# Designing a minibinder for a Nostocales Arc-like protein

The target is an Arc-like DNA binding domain-containing protein from Nostocales.

Target sequence: MPRNLAEGETQMNFRIPEEKKEAFLKKAKENGTSASRLLLEFIDNYLGLAPKSNDEIANIKKKVAELEEFRERTEKILGELAA

Starting binder, 94 residues: MAKRRRRRRRRRALEARARARARARRLARYLRNFSNILRAVRQIADFLESNDDGGSGDDEDFLLSFLSSVLDWLEKLLKELKKIARAEKKKAKR

All structures and effects on binding described here are computer predictions, not laboratory measurements.

## Around target L67 and K61

The first mutant is A20I/L74V. A20, in the binder's first helix, has no steady contact with the target, while L74, in its second, just grazes target L67. Predicted affinity increases, and this becomes the working design. I20 now brushes target L81, V74 settles against target L67, and binder R32 gains a salt bridge to target E75. A closer hydrophobic fit may explain the gain, though neither change is tested alone.

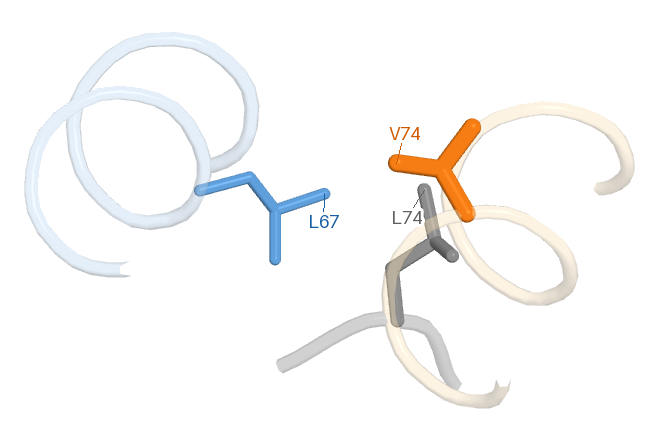
L74V beside target L67, with the old side chain in gray, the new one in orange and target residues in blue. Throughout, dashed lines are the polar contacts of just the one model drawn; some don't hold up in repeat predictions, and the text doesn't count them.

Next comes R25F/L38I. Binder R25 hydrogen-bonds to the backbone of target A82, and L38 nestles against target V64, L67 and E68. The calculation strongly disfavors the pair. F25 still meets A82 but cannot donate that hydrogen bond, while I38 keeps leucine's partners. The missing bond could be responsible, as could isoleucine's branching close to the helix backbone.

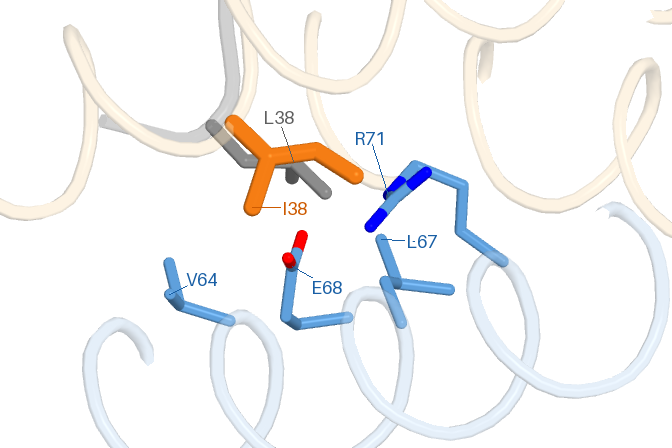
L38I with target V64, L67, E68 and R71.

S35Q/R42Y alters two positions in the first helix. S35 rests on target R71, and R42 lies against target K61, positive charge beside positive charge. Predicted affinity is essentially unchanged, so neither change is kept. Q35 stays on R71, and Y42 spans target K61 and V64. Removing the like-charge pairing looks sensible but brings no net benefit here.

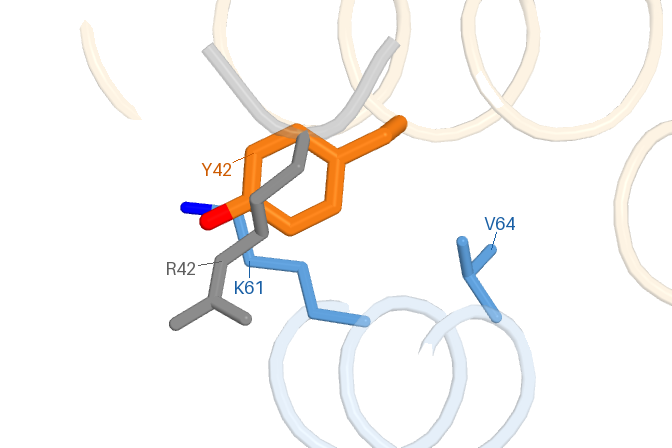
R42Y with target K61 and V64.

R42Y/G57P/L64I repeats the change beside target K61. Binder G57 has no regular partner, and L64 covers target S53, E56, I57 and I60. The prediction is a draw. Y42 again reaches target V64, P57 skims target G48, and I64 loses touch with target I60. Either these shifts matter little or they cancel.

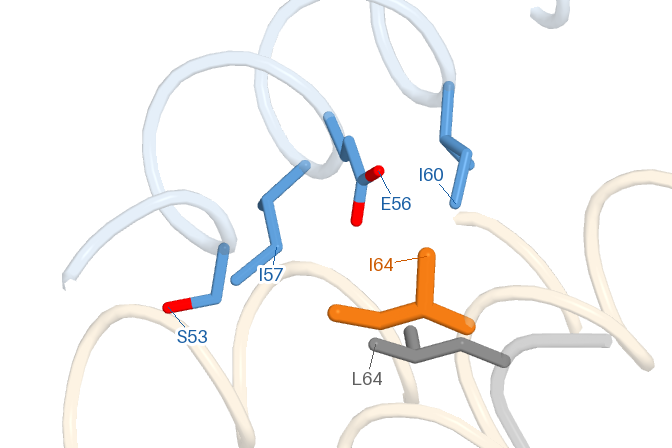
L64I with target S53, E56, I57 and I60.

## The target's C-terminal tip and the middle of its helix

In R21S/F34W/E60N, the outgoing R21 leans on target A82, F34 lightly touches target R71, and E60 hydrogen-bonds to target S53. This mutant underperforms in silico and is dropped. S21 bonds to the backbone of A82, W34 remains peripheral, and the shorter N60 lets go of S53, as does binder L64. Looser contact at either end of the interface may be the cost.

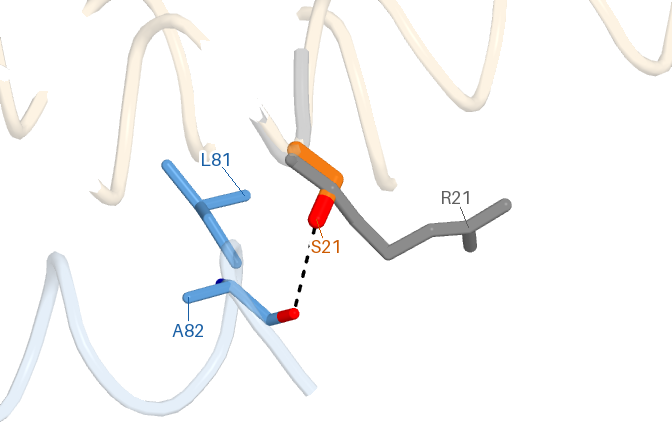
R21S near target L81 and A82, with the old binder laid onto the new pose.

R32A/R42Y/Q43R removes binder R32's salt bridge to target E75, replaces the arginine beside target K61, and alters Q43, which has no steady partner. The mutant ties with the working design in the prediction and is set aside. A32 only grazes target R71, Y42 lies across target K61 and V64, and R43 stays unengaged. The salt bridge seems dispensable, at least in this combination.

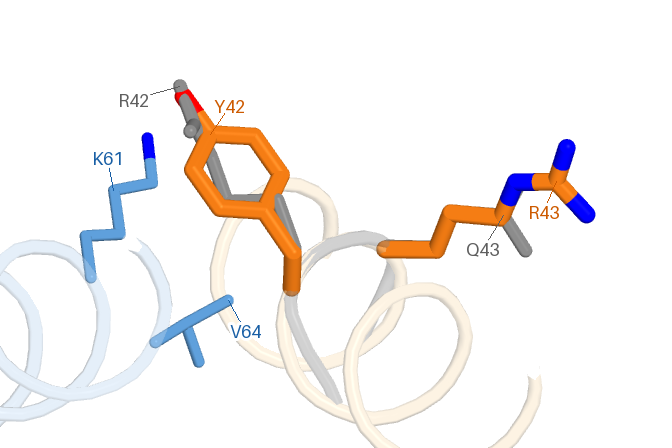
R42Y and Q43R near target K61 and V64.

R21A/L38E/S50V replaces binder R21 at target A82, L38 at target V64, L67 and E68, and the uninvolved S50. The predicted loss is large, and the model cannot place the binder reliably. With no contacts to read, the cause is uncertain, but glutamate at 38 would put a negative charge against hydrophobic side chains and beside the acidic E68.

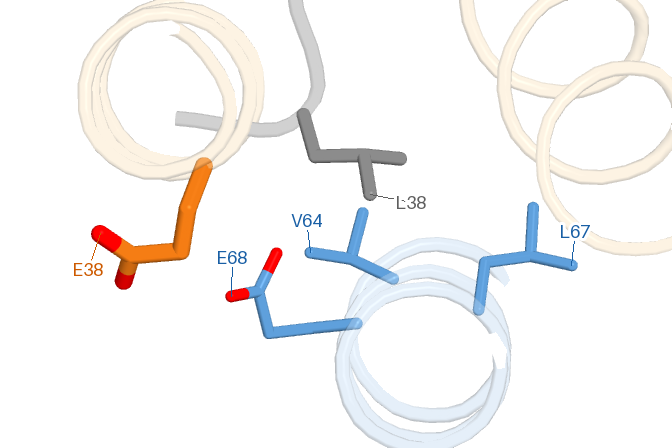
L38E with target V64, L67 and E68, the mutant laid onto the earlier design's pose.

L67N/E88M acts on the second helix, where binder L67 presses against target I60 and E88 brushes target L81. It comes out behind in the prediction. M88 makes fuller contact with L81, but N67 hardly reaches I60, and binder L64 loses that residue too. A short polar side chain probably leaves this hydrophobic spot poorly covered.

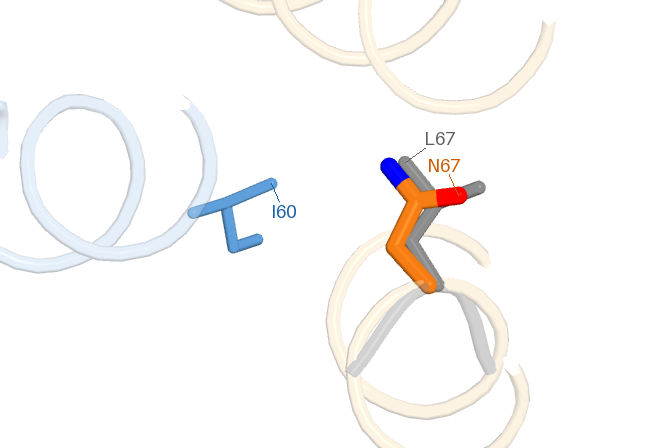
L67N beside target I60, with the old binder laid onto the new pose.

R17E/R21W/S50A involves binder R17, which hydrogen-bonds to the backbone of target L81, along with R21 on target A82 and the free S50. Predicted affinity decreases sharply. E17 loses the bond, and A50 finds no partner. W21 contacts target L81 and A82, but binder A24 comes away from both and from target L78. The bulky ring may displace the tip, and a helix's C-terminal end, with its exposed carbonyl oxygens, generally suits arginine better than glutamate.

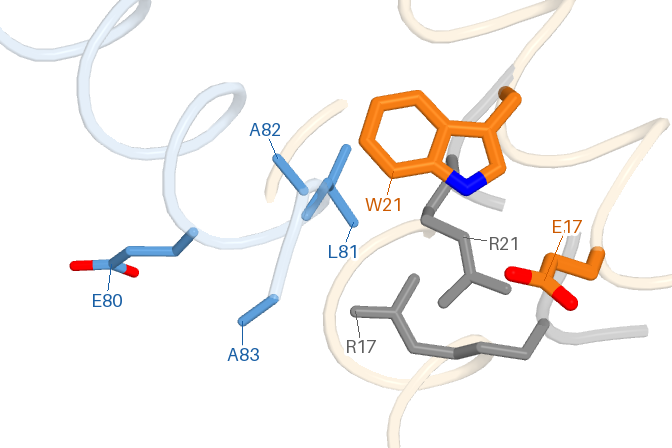
R21W and R17E with target E80, L81, A82 and A83.

## The hydrophobic stripe from target I57 to F70

L64I/K79L revisits binder L64, over target S53, E56, I57 and I60, and changes K79, which lies on target F70. There is no clear predicted gain or loss, and the working design stays. I64 again gives up I60, while L79 keeps F70. Leucine seems to offer that ring little beyond what lysine's hydrocarbon stem already supplies.

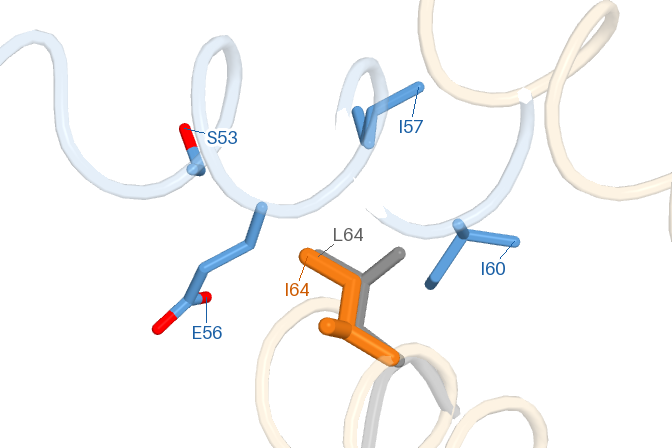
L64I with target S53, E56, I57 and I60, the old binder laid onto the new pose.

R25L/L38Y/R42Y replaces binder R25, bonded to the backbone of target A82, L38, against target V64, L67 and E68, and R42, beside target K61. The mutant falls far behind in the prediction, with no trustworthy binding arrangement. Since Y42 was tolerated before, suspicion falls on the other two: leucine cannot make R25's hydrogen bond, and tyrosine may be too large for position 38.

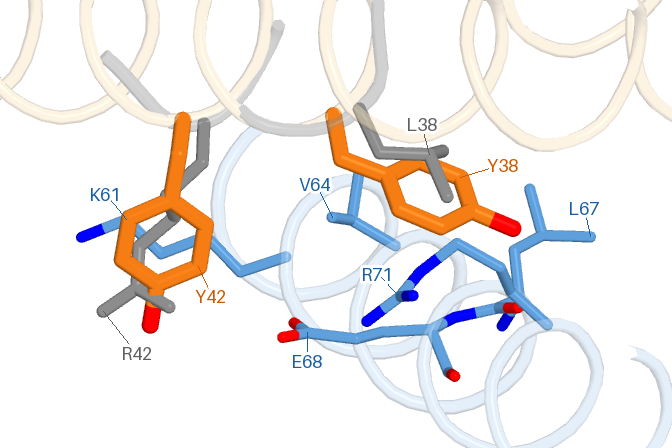
L38Y and R42Y with target K61, V64, L67, E68 and R71.

With A2D/R42Y/K82H, the changes fall on A2, away from the interface, R42, beside target K61, and K82, which rests on target F70 near the like-charged R73. The calculation favors this mutant, and it becomes the working design. H82 keeps F70, sheds the repulsion and hydrogen-bonds to target T74. Y42 adds target V64, while D2 contacts nothing. Earlier mutants carrying Y42 gave no gain, so H82 is a plausible contributor, though it is not isolated.

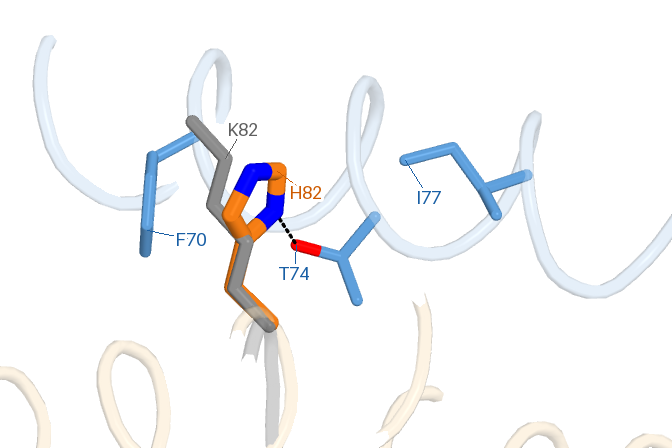
K82H with target F70, T74 and I77.

S35G/G55Q/L64K changes binder S35 on target R71, loop residue G55, which skims target G48, and L64, now over target S53, E56 and I60. Predicted affinity holds level, and nothing is carried forward. G35 only brushes target E68 and R71, and Q55 is out of contact. K64 hydrogen-bonds to S53 and lies along target E56 and I57, suggesting that this partly polar edge accepts a long charged side chain.

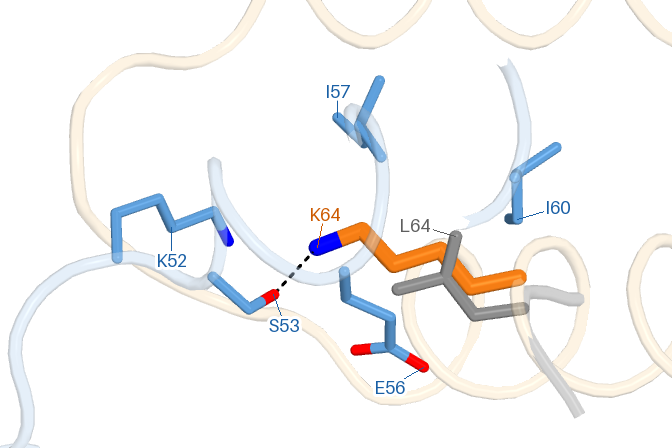
L64K with target K52, S53, E56, I57 and I60.

L38F/L71A/E75L alters the center of the interface. Binder L38 meets target L67 and E68, L71 sits among target I60, K63, V64 and L67, and E75 touches target L67 while forming a salt bridge with K63. The result is a steep predicted loss, with no dependable model of the complex. Phenylalanine could crowd position 38, alanine could leave a cavity at 71, and leucine cannot pair with K63's charge. Their effects cannot be separated.

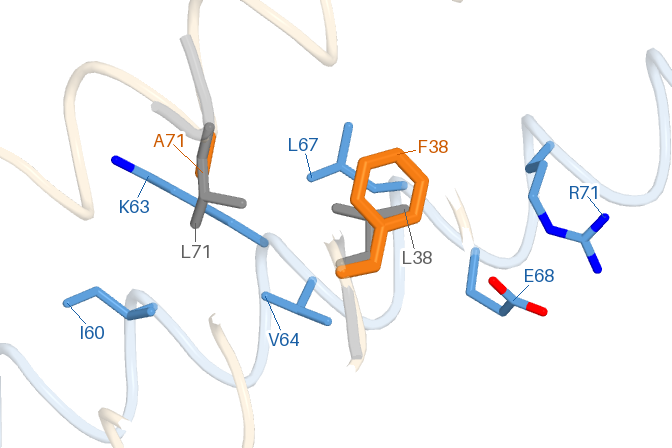
L38F and L71A with target I60, K63, V64, L67, E68 and R71.

L64S/L71M/L78V replaces three leucines along the second helix: L64 at target S53, E56 and I60, L71 at target I60, K63, V64 and L67, and L78 at target L67, F70 and R71. It underperforms heavily in silico, and the binder's placement becomes uncertain. Serine and valine are shorter than leucine, and methionine is more flexible, so together they probably weaken the hydrophobic stripe.

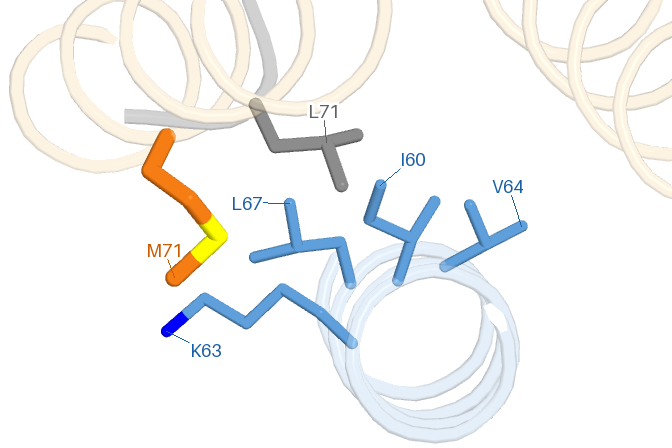
L71M with target I60, K63, V64 and L67, the mutant laid onto the earlier design's pose.

## The flanks near target S53 and L78

D52P/E60R/V70T starts from light contacts: loop residue D52 brushes target S53 and N54, E60 now only grazes target S53 and I57, and V70 has no steady partner. The calculation shows no real preference, so the working design stands. P52 rests on target G48, R60 hydrogen-bonds to S53, and T70 remains unengaged. A serine hydroxyl can bond with either glutamate or arginine, which may explain why the charge reversal is tolerated.

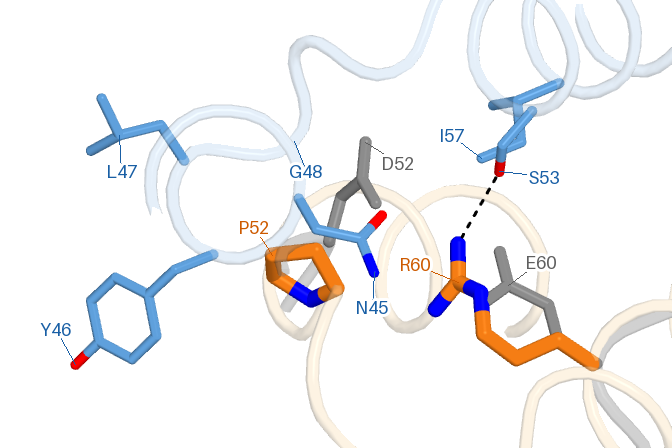
E60R and D52P near target G48, S53 and I57, with the old binder laid onto the new pose.

In A28Q/S35Q/L81V, binder A28 starts in faint contact with target L78, S35 rests on target R71, and L81 grazes target T74. The mutant comes out ahead in the prediction and takes over as the working design. Q28 lies against target L78 and hydrogen-bonds to target E75, Q35 keeps R71, and V81 lightly touches T74 and L78. Glutamine's nonpolar stem and polar tip suit that mixed surface, making Q28 the likeliest source of the gain, though all three changes arrive together.

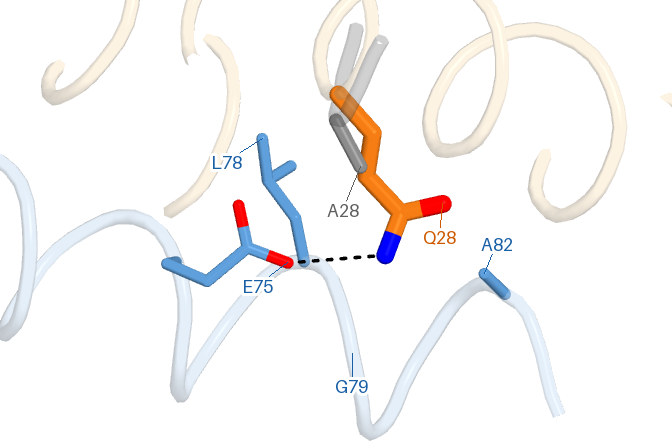
A28Q with target E75, L78, G79 and A82.

D59A/V81I/K89R changes binder D59, which has no regular contact, V81, which skims target T74 and L78, and K89, which lies on target I77. Predicted affinity barely moves, and the changes are not kept. A59 stays clear of the target, I81 makes the same light contacts, and R89 extends to target L81. That extra reach apparently adds little.

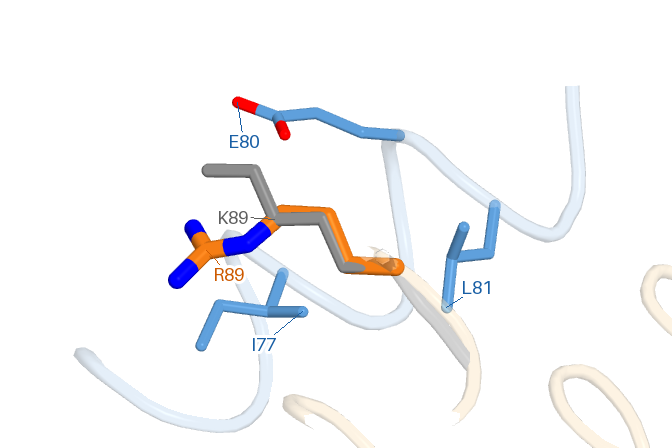
K89R with target I77, E80 and L81.

## What this target wants from a binder

The best design combines A20I/L74V, A2D/R42Y/K82H and A28Q/S35Q/L81V. It far outperforms the starting binder in silico, and its interface is predicted with confidence.

Final sequence: MDKRRRRRRRRRALEARARIRARARRLQRYLRNFQNILRAVYQIADFLESNDDGGSGDDEDFLLSFLSSVLDWVEKLLKEVHKIARAEKKKAKR

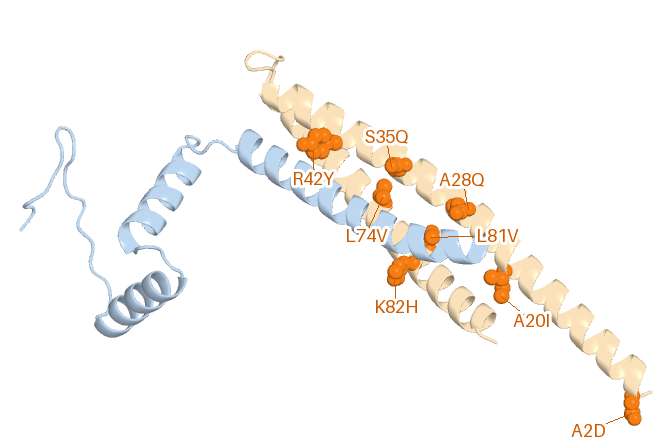
The final complex, with the target in pale blue, the binder in pale orange and side chains that differ from the start as orange spheres.

The predictions favor two helices that cover the target's hydrophobic stripe from I57 to L81, largely with leucines. Binder L27, L31, L38, L67, L71 and L78 carry this core. Every mutant altering L38 or L71 suffers a large predicted loss, although each includes other changes.

At the target's C-terminal tip, the calculations favor keeping binder R17, R21 and R25, whose long side chains donate hydrogen bonds to the backbone of target L81, A83 and A82, respectively. Along the flanks, favored designs carry side chains that combine nonpolar contact with a hydrogen bond: Q28 at target L78 and E75, and H82 at target F70 and T74. Acidic binder residues meet the target's lysines, with D46 and E49 at K61 and E75 at K63.

Binder positions 35, 42, 79 and 89 appear more forgiving, and 64 accepts isoleucine or lysine. The predictions argue against charge, aromatic bulk or branching near the backbone at 38, against shortening the core leucines or making them polar, and against giving up the arginines at the target's tip.